# A minibinder against a Vibrio DUF1801 protein

The starting design is a 74-residue helical minibinder that lays its third helix across the strands and loops of a DUF1801 domain-containing protein from Vibrio.

Target sequence: MMIETDSQIENLLSDFKMTNLELFQVITELRKTVKESLPTIEEAVKYGGLVFLKEGELLGGIFLRKAFVTMEFSFGNELQDPNNLLEGTGKFRRNIKFRNLDDIDTKLAKYYIEQVYT

Starting design: QIDLADMSKAEFRRLFNKEELRYLLRLLEEAMDDATDREEINYLDSIIYNLEEILYESDDDEGDFFRDFIEEFQ

Modelled complex:
């Protein structure tokens, strides 16, 4: 299980890097931030992206799109959002779109990640 | 029984065109509005994630770039 999942993640990240190096770097930095926030988080490849699970529950994921990386928060409706940076019209799901590395800081990625990955 | 959460991308594409997938996505979001049980919410969201992947892949050729570009000029 762990070895197979690690290979799937390595292949996914390799594909992202070949597709768009700049956005791959965004994905890597967001992933690092998630793992720093909760080092025991389970990672998997699903839905074409890197998803994060806690006790079997999917908390969200990081997905490469053509012009941005979207970080999805499965229960983003529960997050504090004083600057109104969360996007999404679903009852629960919210996301933030990152178009470059600078967006990670200016859109406060760590602030939202640390609310979810605890 | 038919379980939408277990359908592959190929099965969805075979059974539904893009407009039908967008309609299905809307129906699932409406079902989500009524969902209160965590397992039901996770079940519906897994299908929604899968449909989103399929729809974004269908729009990848030029869609996101041109839509962002057009919006910037409006």
């Amino acid at each position: 299980m762990m070895i197979e999942t690690d290979s799937q993640i390595e292949n996914l990240l390799s594909d992202f890097k070949m597709t768009n190096l700049e956005l791959f770097q965004v994905i890597t930095e967001l992933r690092k931030t998630v793992k720093e926030s909760l080092p025991t988080i389970e990672e998997a490849v699903k839905y074409g992206g890197l998803v994060f699970l806690k006790e079997g529950e999917l908390l969200g994921g990081i997905f490469l799109r053509k012009a941005f990386v979207t970080m999805e928060f499965s229960f983003g409706n529960e997050l504090q959002d004083p600057n109104n940076l969360l996007e999404g019209t679903g009852k629960f799901r919210r996301n933030i779109k990152f178009r470059n590395l600078d967006d990670i800081d200016t859109k406060l990625a760590k602030y939202y990640i640390e609310q979810v990955y605890t | 029984q038919i379980d939408l959460a277990d359908m592959s991308k190929a099965e969805f594409r075979r059974l539904f065109n893009k407009e039908e997938l967008r309609y299905l996505l809307r129906l699932l979001e409406e079902a989500m509005d009524d969902a209160t049980d965590r397992e039901e919410i996770n079940y519906l969201d897994s299908i929604i994630y899968n449909l989103e992947e399929i729809l974004y892949e269908s729009d990848d050729d030029e869609g996101d770039f041109f839509r962002d570009f057009i919006e910037e000029f409006q």

At the center, binder Y49 lies among target Y47, L58, F63, E72 and R93, while binder D45 and E52 form salt bridges with that same arginine. To one side, binder M32 and I41 cover target F92, and binder R38 pairs with target E57. To the other, binder E53 and Y56 reach target Y47 and R65, respectively. All structures and binding effects here are computed, and only experiments could confirm them.

## The two flanks of helix 3

The first step is I41→V + S58→M. Binder I41 rests on target F75 and F92, while S58 has no lasting contact. The pair is predicted to improve binding and becomes the working design.

V41 keeps both rings, and the pose shifts: binder R38 gains a salt bridge to target E78, and binder N42 settles against target L58, hydrogen-bonding to its backbone. The smaller valine may let the helix seat better, though its effect cannot be separated from that of M58.

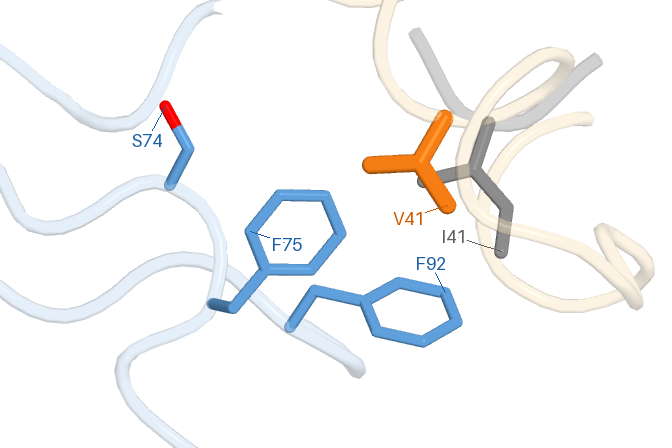
Binder I41→V beside target S74, F75 and F92, with the old side chain gray, the new one orange and target residues blue. Throughout, dashed lines are the polar contacts of just the one model drawn; the description keeps to bonds found in a majority of the models.

Next comes E29→R + E53→T. Binder E29 has no steady partner, whereas E53 leans on target Y47 and hydrogen-bonds to the backbone of target G48. This variant outperforms the working design in silico, and both swaps are carried forward.

T53 stays against target Y47 and hydrogen-bonds to its backbone and to target R65, while R29 remains unengaged. Binder S46 now meets target Y47, binder Y56 trades a backbone bond with target K66 for contact with target F68, and binder E52 comes near the like-charged target E72. A short hydroxyl side chain plausibly suits this spot, since it can both donate and accept hydrogen bonds.

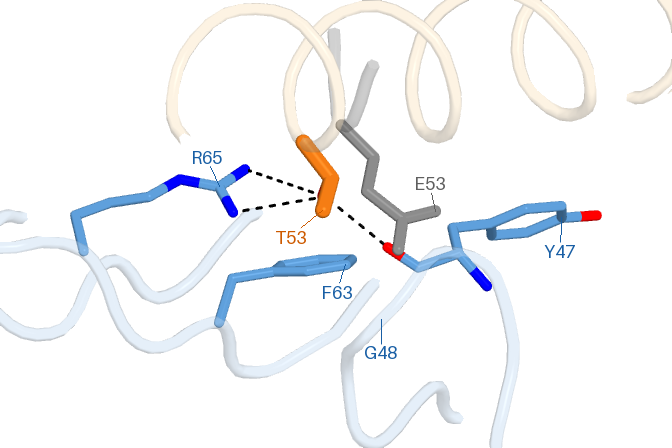
Binder E53→T with target Y47, G48, F63 and R65.

## Around target F75 and the K91 loop

In A35→E + N42→L, binder A35 starts with a backbone hydrogen bond to target K91, and N42 lies against target E57 and L58, bonded to the latter's backbone. The result scores far below the working design.

E35 keeps its backbone bond, but L42 moves to target F75 and F92 in a shifted pose. Binder M32 loses target F92, V41 loses target F75, and R38 loses target E78. Leucine cannot make asparagine's hydrogen bond and may compete for the rings, although E35 could also contribute.

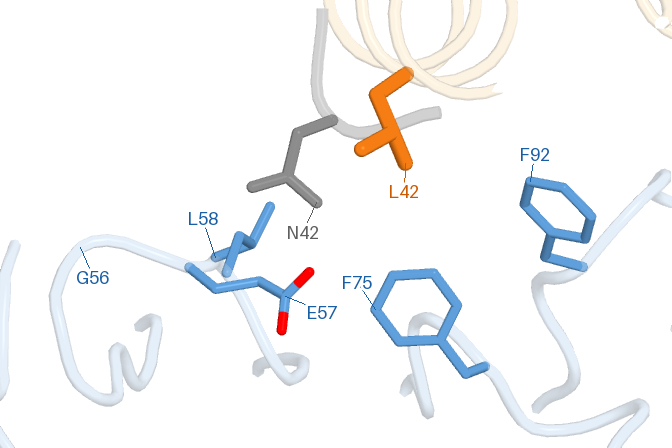
Binder N42→L among target E57, L58, F75 and F92.

R38→W + D60→S replaces the binder arginine that bridges target E57 and E78 beside F75, along with an aspartate touching target K66. It is predicted to destabilize the complex greatly. No reliable placement emerges, so there are no new contacts to read. Losing a positive charge between two glutamates is a reasonable suspect.

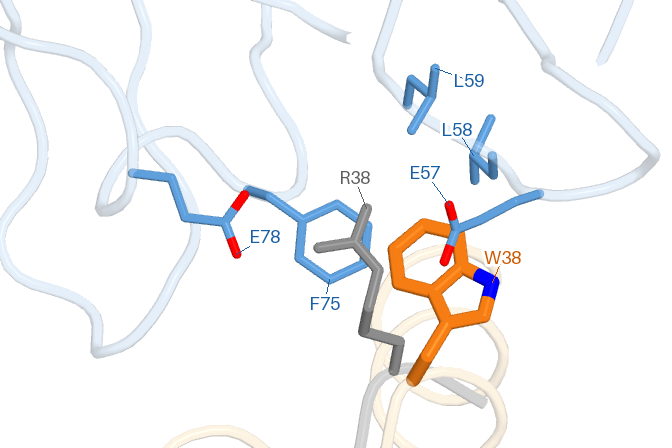
Binder R38→W, laid onto the earlier design's pose, near target E57, F75 and E78.

With D33→Q + N50→S, the contacts in question are binder D33's backbone bond to target K91 and N50's contact with target Y47. The variant scores about level with the working design and is not adopted. Q33 keeps the bond, as a main-chain interaction allows, and S50 only grazes the tyrosine, suggesting that this contact matters little.

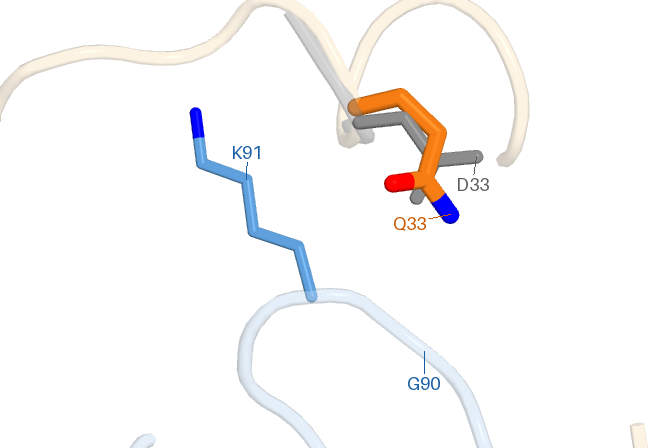
Binder D33→Q next to target G90 and K91.

## The margin of target R93 and the binder's tail

I48→Q + F66→D changes two hydrophobic binder residues: I48 just brushes target R93, and F66 has no steady target contact. The pair underperforms in silico.

The new residues are no more engaged than the old. Binder D60 loses target K66, while binder R67 reaches target E72 and N95, close to the positive target R93. These contacts do not clearly explain the loss, which might arise in the binder's own packing.

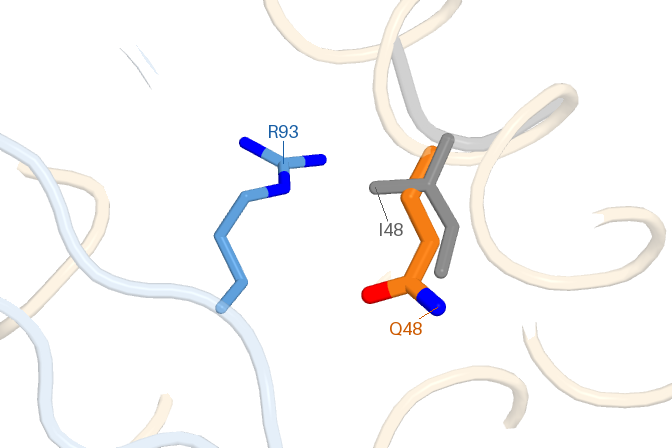
Binder I48→Q beside target R93.

The following step, F66→D + D68→E, involves only binder residues without a persistent target partner. Predicted binding is essentially unchanged, and the working design stays as it is. Neither new side chain engages, and contact with target K66 passes from binder D60 to the backbone of D59. Because D66 is tolerated here, I48→Q looks the likelier cause of the previous loss.

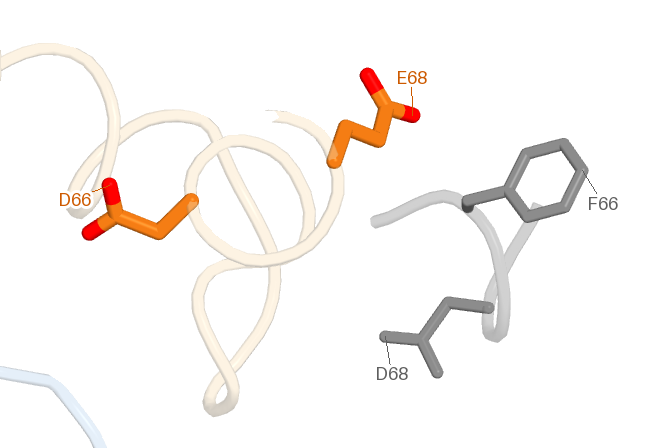
Binder F66→D + D68→E, with the old binder laid onto the new pose and no target residue close enough to draw.

## The central pocket and the neighboring rings

D33→E + Y49→L pairs the binder position bonded to target K91 with the central tyrosine, which touches target Y47, L58, F63, E72 and R93 and hydrogen-bonds to target S74. By the score, this variant is inferior.

E33 retains the backbone bond. L49 still reaches target Y47, F63 and R93 but gives up L58, E72 and S74, so leucine probably lacks the length and polar tip this pocket favors.

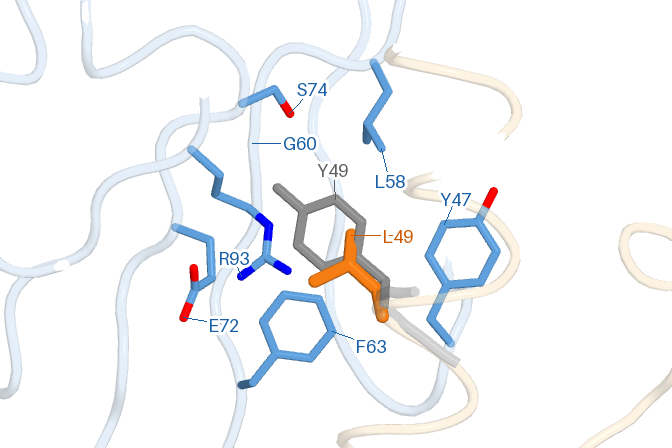
Binder Y49→L among target Y47, L58, F63, E72, S74 and R93.

Y49→K + Y56→K exchanges that same binder tyrosine and the one lying on target R65 and F68. The swaps are predicted to impair binding severely, and the binder's position becomes uncertain. Both would replace a broad ring with a positive charge near a target arginine, so lost packing and repulsion are plausible causes.

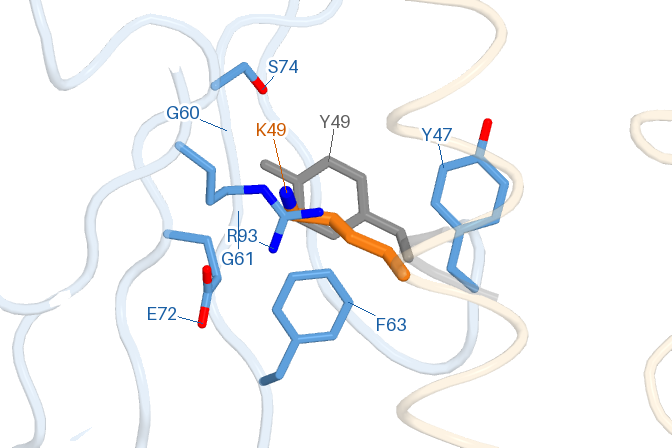
Binder Y49→K, laid onto the earlier design's pose, with target Y47, F63, E72, S74 and R93.

Then comes A35→I + I48→S, at the binder's loop alanine, bonded to target K91, and the isoleucine at the edge of target R93. It scores far below the working design.

Both positions keep those contacts, but binder M32 leaves target F92 and binder N42 picks up target F75. That hardly accounts for so large a drop. A branched residue may strain the loop, or serine may weaken helix 3.

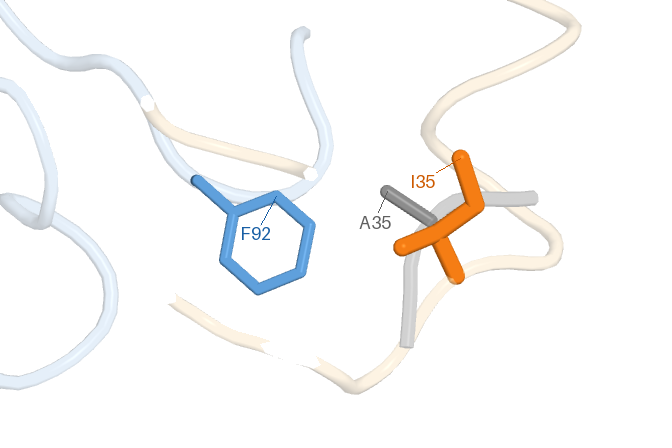
Binder A35→I near target F92.

V41→S + Y49→F alters the binder valine on target F75 and F92 and the tyrosine bonded to target S74. The variant underperforms by a wide margin in silico, leaving no trustworthy pose. Removing a hydrophobic contact and the pocket hydroxyl together may loosen two anchors at once, but their shares are unknown.

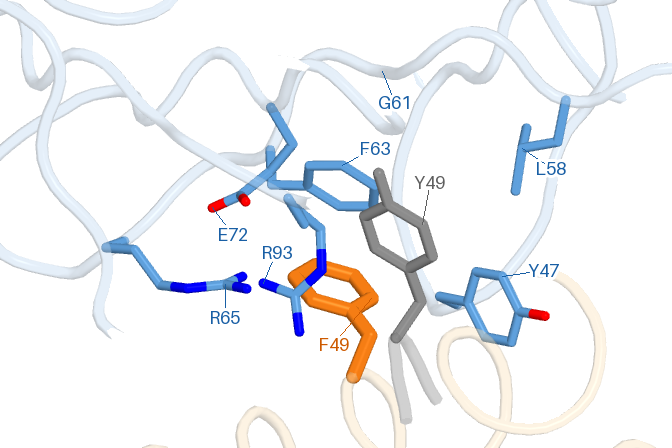
Binder Y49→F with target Y47, L58, F63, E72 and R93.

## The salt bridge from binder D45

In V41→L + D45→N, the binder valine again starts on target F75 and F92, and D45 is paired with target R93. This combination is predicted to destabilize the complex.

L41 keeps both rings, and N45 hydrogen-bonds to target S74 and R93. Binder D33 rearranges its bond to target K91, A35 loses its own, and R38 parts from target E78. Neutral hydrogen bonds may be a poor substitute for the salt bridge, and the larger leucine may also disturb the seating.

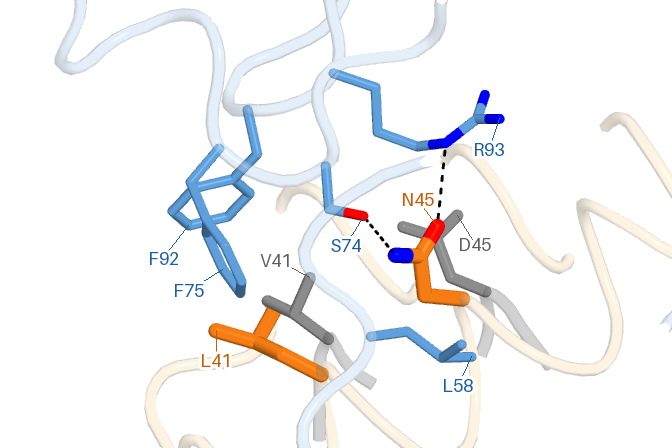
Binder V41→L + D45→N with target S74, F75, F92 and R93.

D45→T + S46→N changes the same binder aspartate and the serine resting on target Y47. The result is far inferior by the score.

N46 adds hydrogen bonds to target Y47, but T45 merely skims target L58 and S74. Binder R29 comes near target R93, and binder N42 no longer lies against target L58. Both replacements of D45 accompany a loss, which suggests that its charge matters, though neither is tested alone.

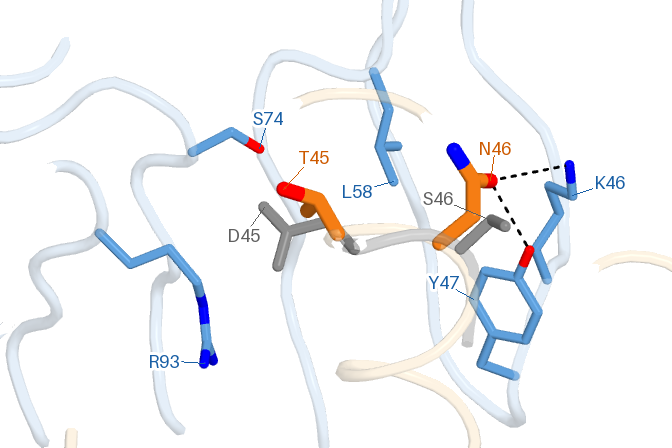
Binder D45→T + S46→N with target Y47, L58, S74 and R93.

## The rim, from target R65 to E57

N50→S + Y56→V takes binder N50, on target Y47, together with Y56, on target R65 and F68. It scores below the working design.

S50 has only a glancing contact, V56 keeps target R65 but misses F68, and binder T53 loses its bond to target R65. Since S50 was tolerated earlier, the missing ring at binder position 56 is the more likely cause.

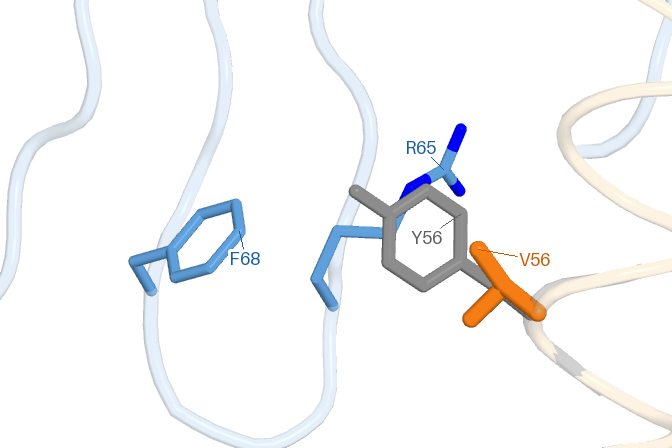
Binder Y56→V beside target R65 and F68.

N42→R + N50→F replaces two binder asparagines, the first against target E57 and L58 and the second against target Y47. The pair is predicted to impair binding greatly.

F50 stays on the tyrosine, but R42 scarcely reaches target E57 and lacks the backbone bond to target L58. Binder R38, S46 and T53 lose their links to target E78, Y47 and R65, respectively, and new hydrogen bonds from binder D33 and D45 apparently do not compensate. The added bulk may keep the helix from lying flush.

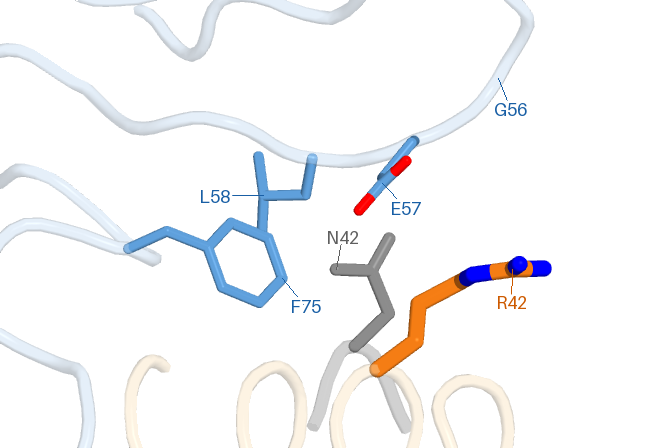
Binder N42→R near target E57, L58 and F75.

N42→S + E52→Q changes the binder asparagine bonded to target L58 and the glutamate that pairs with target R93 close to target E72. This variant underperforms in silico.

S42 makes only faint contact with target E57 and F75. Q52 avoids the like-charge pairing but reduces the salt bridge to a hydrogen bond. Either swap could be responsible, though every replacement of N42 tried has lost the bond to target L58.

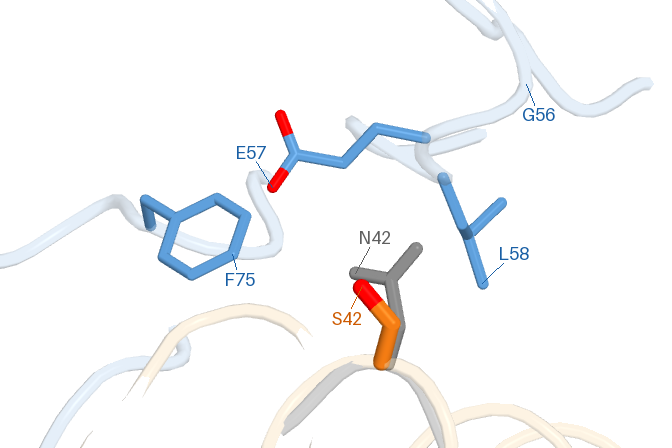
Binder N42→S near target E57, L58 and F75.

## The interface as a whole

The best design overall carries E29→R + I41→V + E53→T + S58→M and scores far above the start.

Final design: QIDLADMSKAEFRRLFNKEELRYLLRLLREAMDDATDREEVNYLDSIIYNLETILYEMDDDEGDFFRDFIEEFQ

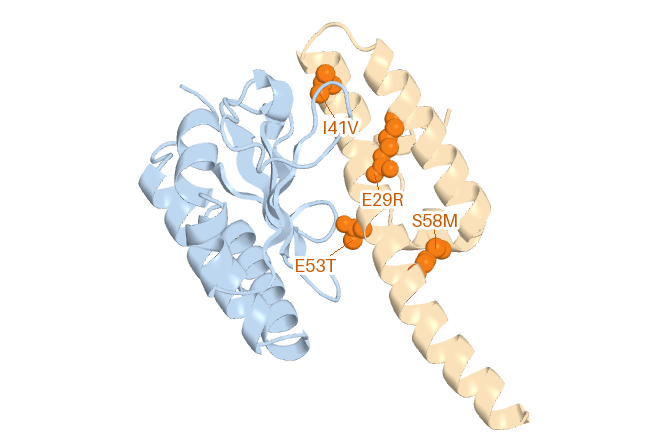
The final complex, with the target pale blue, the binder pale orange and side chains that differ from the start as orange spheres.

Because the swaps come in pairs, preferences at single positions are inferences. At the center, the predictions favor a binder tyrosine at 49 reaching target S74, with acidic residues at 45 and 52 against target R93. On one flank they favor a compact hydrophobic valine at 41 on target F75 and F92, supported by binder M32, with arginine at 38 between target E57 and E78 and asparagine at 42 for the backbone of target L58. On the other they favor threonine at 53 between target Y47 and R65, and an aromatic residue at 56 reaching target F68.

Binder positions 33, 50, 66 and 68 appear to tolerate some change. The predictions argue against lysines in place of the interface tyrosines, neutralizing the salt bridges, bulky residues at binder positions 35 and 42, and polar replacements for binder I48, even though that residue hardly meets the target.